The target is a bacterial DNA-binding protein of the HU family, whose members bend DNA and help compact the chromosome.

Target sequence: MTKTDIINIVAEGTGLTKLETAAVIDGFLATISYALQKGDSVTLRGFGTFRTVHRNPRVGKNPKTGKPMHVKERIAPVFKASPELKKYVNSKNQQPFREEVK

Starting minibinder, 71 residues: DVVSPDMKKPARVRKVDPDTGDDIVVDTYLSDEAVVFIIDIKHPDGSIERKVLHLSEQGIVDLFKRIFENQ

Predicted structure:
């Protein structure tokens, strides 16, 4: 699934134009990126949390060669899925994805 | 207003439609409870249109479910 595919699905579901939807998706991603750059987290309840972790310098393994390589200290973005998202991912073909209208 | 004082104001995205000249500006606001997109469209004649996409916790979940269902 590509960014263009997501734009098309969201535009259809919201009634926005594709260009408006592209701007919305870019704004969403930019907002998360800016928050993480500042050391803040982004919590989307029912979905998950975007945050950063510090990774200490260490000697790692080159995934292509298997040989030792130096891994520099860096701040890494991570995502922690909510319990609800984890349950949804494991429930494929067991329940309809659409919620009933109440 | 759909944006409360406790929402963070982290990002603005601007796109210009090359065919029409429309100037689209999207402001994104986050809180623990919602994501709000304010979509301003300025037409070349100076008229302004505003759309609001308000995604509560359930709205975010529903949107992602719709994305997965259309695969």
């Amino acid at each position: 699934m590509t960014k263009t595919d997501i734009i098309n699905i969201v535009a259809e579901g919201t009634g926005l134009t594709k260009l408006e939807t592209a701007a919305v998706i870019d704004g969403f991603l930019a907002t998360i990126s800016y928050a993480l750059q500042k050391g803040d987290s982004v919590t989307l309840r029912g979905f998950g949390t975007f945050r950063t972790v510090h990774r200490n310098p260490r000697v790692g393994k080159n995934p292509k060669t298997g040989k030792p390589m130096h891994v520099k200290e860096r701040i890494a973005p991570v995502f922690k899925a909510s319990p609800e998202l984890k349950k949804y991912v494991n429930s494929k073909n067991q329940q309809p994805f659409r919620e009933e209208v109440k | 207003d759909v944006v409360s004082p406790d929402m963070k104001k982290p990002a603005r995205v601007r796109k210009v439609d090359p065919d029409t000249g429309d100037d689209i500006v999207v402001d994104t606001y986050l809180s623990d409870e919602a994501v709000v997109f304010i979509i301003d469209i300025k037409h070349p004649d100076g008229s302004i249109e505003r759309k609001v996409l308000h995604l509560s916790e359930q709205g975010i979940v529903d949107l992602f479910k719709r994305i997965f269902e259309n695969q």

The site is a largely nonpolar surface with charged residues at its edges. The binder lays its strands across the target helix that includes Leu19 through Tyr34, while its own helix meets target Ile9, Val10, Leu44, Phe47 and Tyr88. None of these binders has been made or tested, and all structures and binding effects are predictions. Every replacement is in the binder and is judged against the working design, the best one so far.

The variant p.Arg66Tyr, in the binder's helix, is predicted to bind better than the start. The arginine has no stable partner, whereas the tyrosine rests against target Ile9, Gly13 and Phe97. Glycine leaves a helix surface open, and a flat ring probably covers that patch better than a flexible, charged chain. Tyr66 enters the working design.

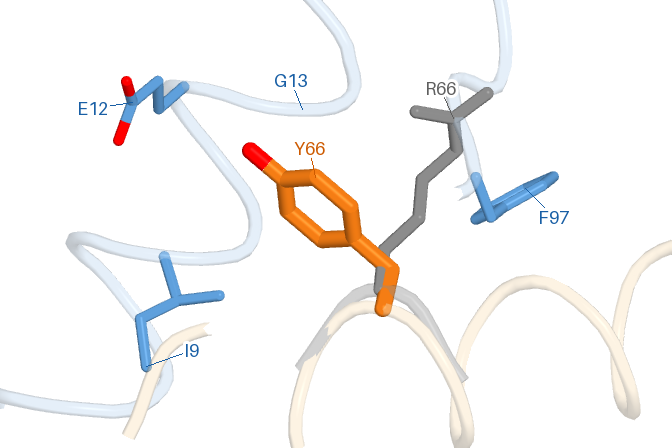
The p.Arg66Tyr replacement, with the old side chain gray, the new one orange, and target Ile9, Glu12, Gly13 and Phe97 blue. Only one of the repeated predictions is pictured each time, with dashes for its possible hydrogen bonds; only those that persist from model to model count as bonds in the text.

In the same helix, p.Val61Ile scores about level with the working design. Both side chains touch target Gly46, so the extra carbon finds no new partner. Val61 stays.

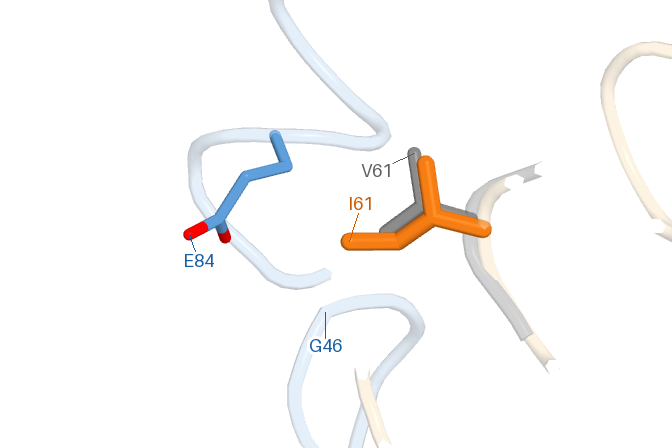
The p.Val61Ile replacement beside target Gly46 and Glu84.

On the first strand, p.Ala11Tyr is expected to make little difference. Tyrosine meets target Ala30 and Thr31 just as alanine does. There seems to be room for a ring but no reward for it, and Ala11 is kept.

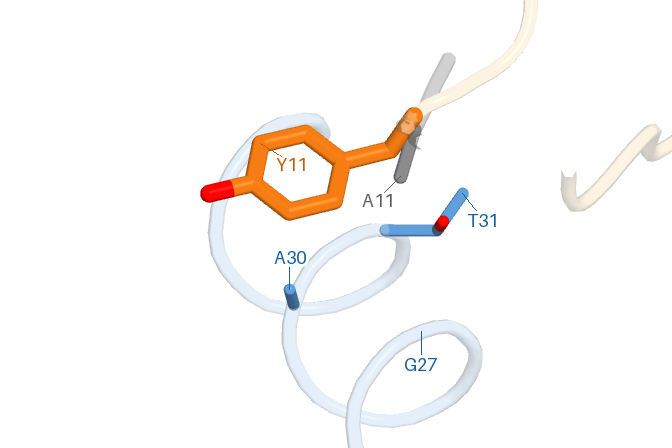
The p.Ala11Tyr replacement with target Gly27, Ala30 and Thr31.

Further along that strand, p.Lys15Asn scores below the working design. Lysine lies across target Leu19, Ala22 and Ala23 and ends in a salt bridge to Asp26. The short, neutral asparagine retains only Leu19, probably giving up both useful packing and charge pairing, and is set aside.

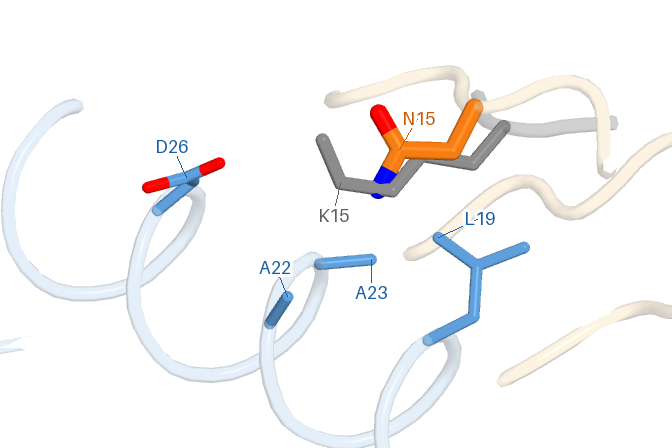
The p.Lys15Asn replacement facing target Leu19, Ala22, Ala23 and Asp26.

The nearby replacement p.Val13Trp is expected to hurt greatly. Tryptophan keeps valine's contacts with target Ala23 and Asp26 and adds Gly27 and Ala30. However, binder Ala11 loses target Ala30, and binder Lys15 loses target Leu19. The bulky indole appears to gain its contacts at its neighbours' expense, so Val13 remains.

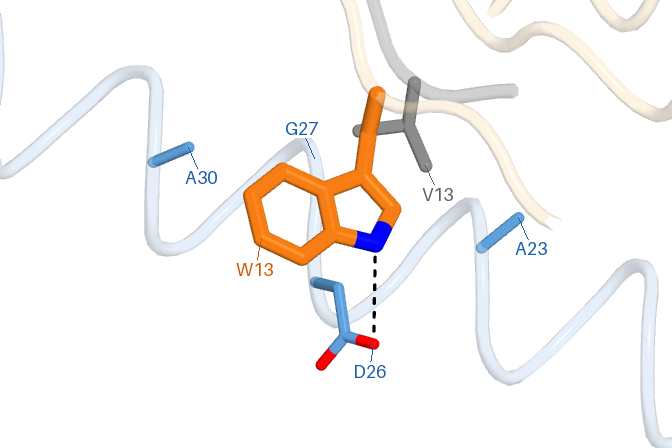
The p.Val13Trp replacement against target Ala23, Asp26, Gly27 and Ala30.

With p.Lys15Phe, the binder is predicted to bind far worse. It cannot be placed reliably on the target, so there are no new contacts to interpret. Phenylalanine, like asparagine, cannot form the salt bridge to target Asp26, which suggests that hydrophobicity alone is no substitute for lysine's reach and charge. Lys15 is retained.

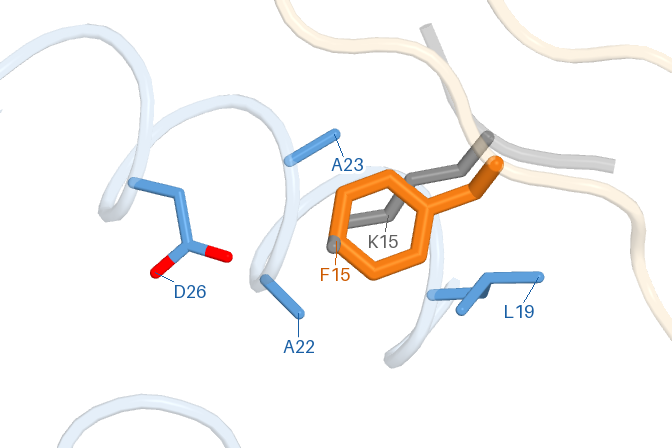
The p.Lys15Phe replacement with target Leu19, Ala22, Ala23 and Asp26.

On the third strand, p.Phe37Tyr scores far below the working design. Phenylalanine sits against target Val24 and Phe28, while the tyrosine variant yields no trustworthy arrangement of the complex. One plausible cause is the cost of burying a hydroxyl in a nonpolar patch without a hydrogen-bond partner. Phe37 stays.

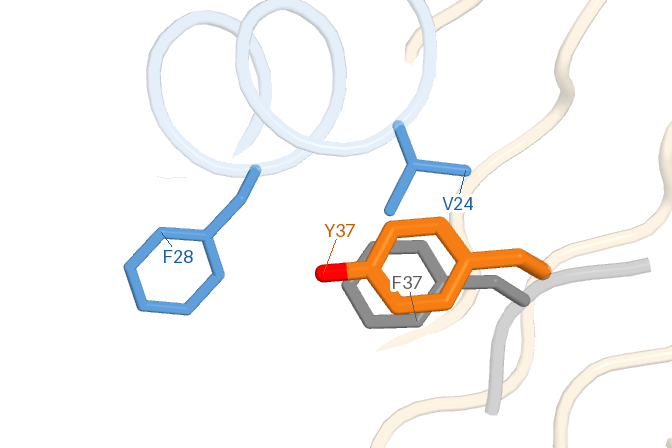
The p.Phe37Tyr replacement with target Val24 and Phe28.

Near the end of the binder's helix, p.Glu69Asp is predicted to bind about equally well. Glutamate touches target Gln94 and Gln95 and hydrogen-bonds to the latter's backbone; the shorter aspartate bonds to target Tyr88 instead. This looks like an even trade of polar contacts, and Glu69 is kept.

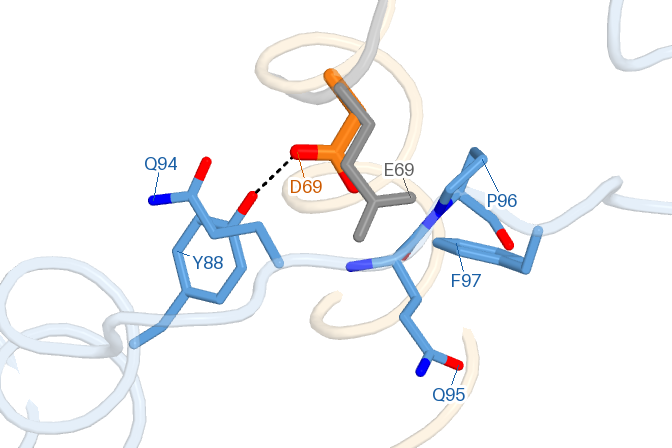
The p.Glu69Asp replacement near target Tyr88, Gln94 and Gln95.

Back on the first strand, p.Val13Leu is expected to hurt. Leucine keeps target Asp26 but exchanges Ala23 for Gly27. Taken with the tryptophan result, this suggests that compact, beta-branched valine suits both the strand and the narrow space against the target helix. The working design is unchanged.

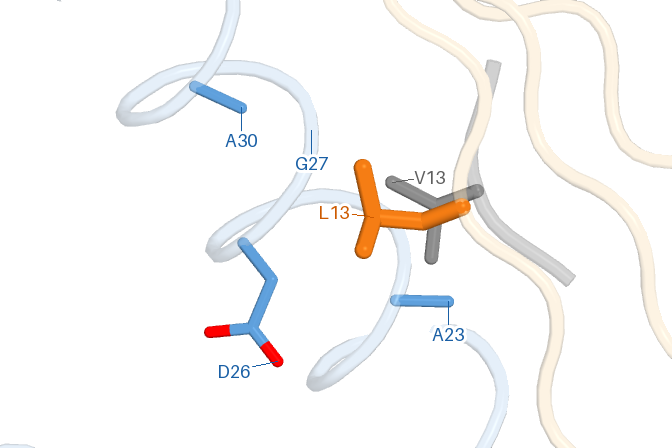
The p.Val13Leu replacement beside target Ala23, Asp26, Gly27 and Ala30.

The fourth-strand variant p.Leu55His is predicted to bind much worse. Leucine touches target Glu99, whereas histidine makes no lasting contact. Binder Tyr66 also loses target Ile9, and binder Ile67 loses target Met1. Leu55, which is retained, may therefore help position the binder's helix in a way that a polar ring cannot.

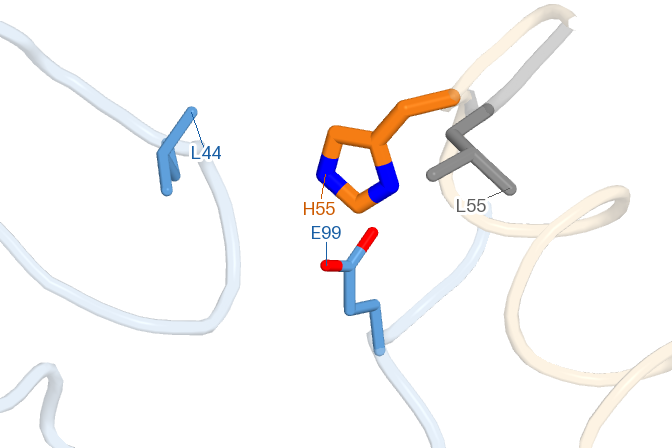
The p.Leu55His replacement with target Leu44 and Glu99.

In the helix, p.Glu69Pro scores below the working design. The contacts with target Gln94 and Gln95 disappear and the binder shifts, separating its Val61, Tyr66 and Ile67 from target Gly46, Ile9 and Met1, respectively. Aspartate gives up the same glutamines without penalty, so the likelier cause is proline distorting the helix. It is not adopted.

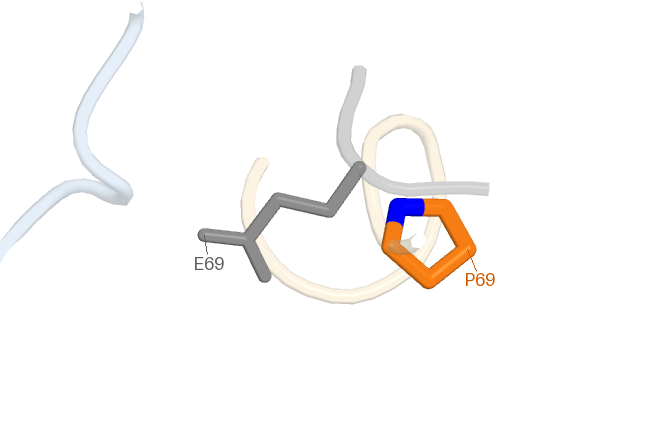
The p.Glu69Pro replacement, with the previous binder superimposed on the new pose.

A turn earlier, p.Tyr66Val is predicted to bind worse. Where tyrosine spans target Ile9, Gly13 and Phe97, valine only grazes Ile9, and binder Gln71 also loses target Met1. Binder Glu33 gains a salt bridge to target Arg45 and binder Glu57 reaches target Gly46, but these apparently do not make up for the ring's coverage. Tyr66 stays.

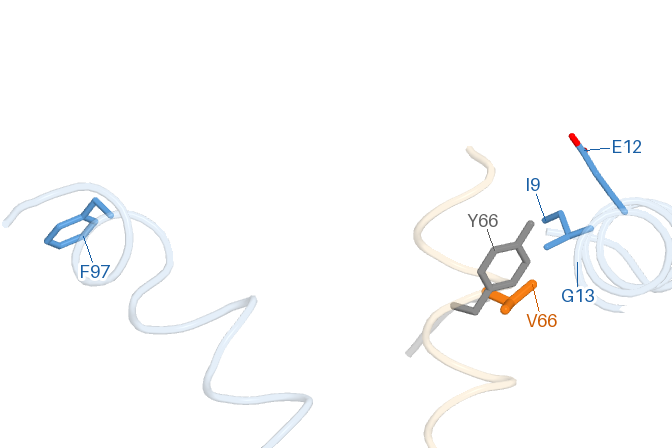
The p.Tyr66Val replacement facing target Ile9, Glu12, Gly13 and Phe97.

On the fourth strand, p.Val52Asp is expected to hurt. Valine makes a main-chain hydrogen bond with the backbone of target Lys102, while aspartate has no persistent contact. Since that bond involves no side chain, the effect is probably indirect, perhaps reflecting aspartate's low preference for strands. Val52 remains.

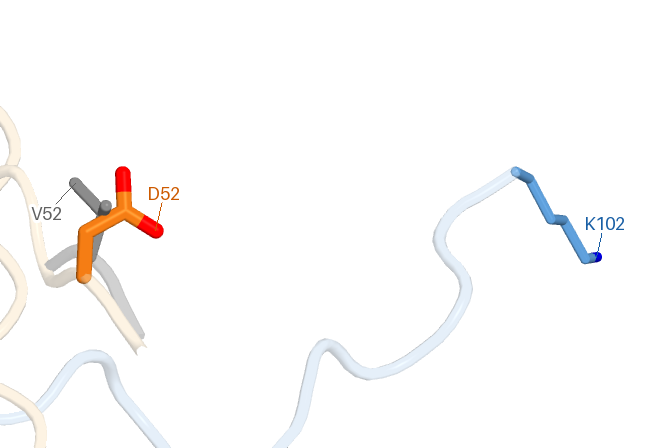
The p.Val52Asp replacement near target Lys102.

The second-strand replacement p.Ile24Tyr scores far below the working design. Both residues touch target Leu19 and Glu20, but with tyrosine the binder moves: its Val13 slides from target Ala23 to Gly27, and its Ile41 leaves target Glu20. The larger ring seems to push the sheet out of alignment with the target helix, and Ile24 is kept.

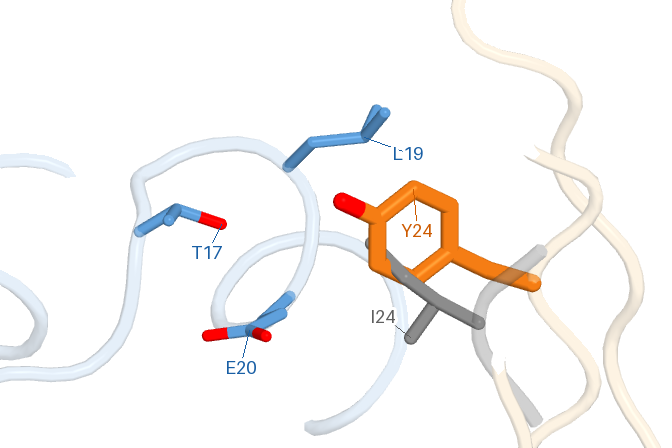
The p.Ile24Tyr replacement beside target Thr17, Leu19 and Glu20.

Early in the first strand, p.Pro10Met is expected to help. Proline touches only target Thr31, while methionine also extends to Ala35, although binder Ala11 loses its own contact with Thr31. The longer nonpolar side chain probably accounts for the gain, though freeing the strand from proline's constraint may contribute. Met10 joins Tyr66 in the working design.

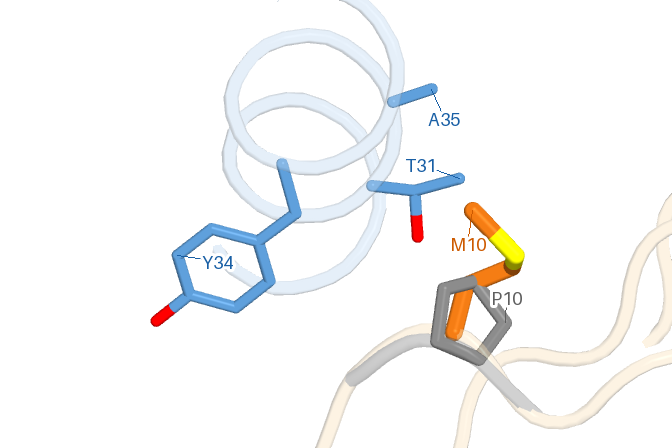
The p.Pro10Met replacement against target Thr31, Tyr34 and Ala35.

On that background, p.Phe37Met is predicted to bind far worse. Methionine keeps the ring's partners, target Val24 and Phe28, and adds Gly27, but binder Ala11 loses target Tyr34 and binder Ile39 loses target Glu20. Together with the tyrosine variant, this points to a need for a rigid, wholly nonpolar ring. Phe37 is retained.

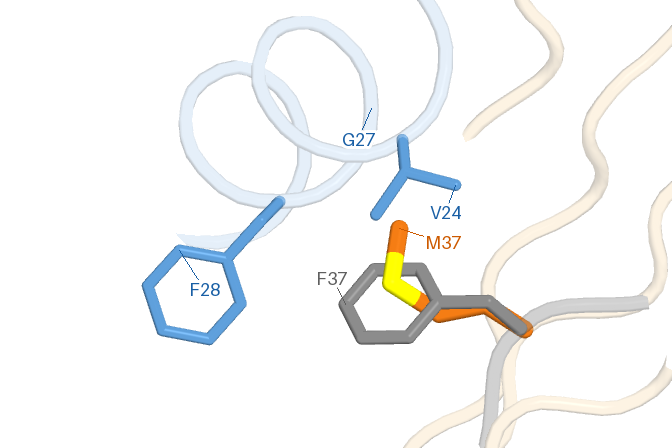
The p.Phe37Met replacement with target Val24, Gly27 and Phe28.

The best design overall carries p.Pro10Met and p.Arg66Tyr. It scores far above the start, and its interface is predicted with confidence.

Final sequence: DVVSPDMKKMARVRKVDPDTGDDIVVDTYLSDEAVVFIIDIKHPDGSIERKVLHLSEQGIVDLFKYIFENQ

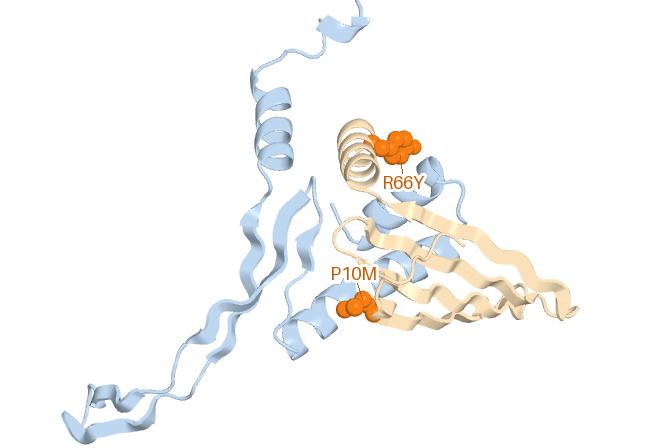
The final complex, with the target pale blue, the binder pale orange, and the changed side chains, Met10 and Tyr66, as orange spheres.

The predictions favor a binder whose sheet fits closely against the target helix: compact Val13 over target Ala23, aliphatic Ile24 by target Leu19 and Glu20, Phe37 against target Val24 and Phe28, and long, positive Lys15 paired with target Asp26. Added coverage is favored at binder position 10, where methionine reaches target Ala35, and at 66, where an aromatic ring covers target Ile9 and Gly13. Binder Val52 and Leu55 appear to support this arrangement, while the replacements tried at 11 and 61 offer no advantage.

In the binder, the predictions argue against extra bulk at 13 or 24, loss of the lysine at 15, a hydroxyl or flexible chain at 37, polar residues at 52 or 55, a small side chain at 66, and proline at 69. Extra contacts at one residue are not enough if the rest of the sheet loses its fit.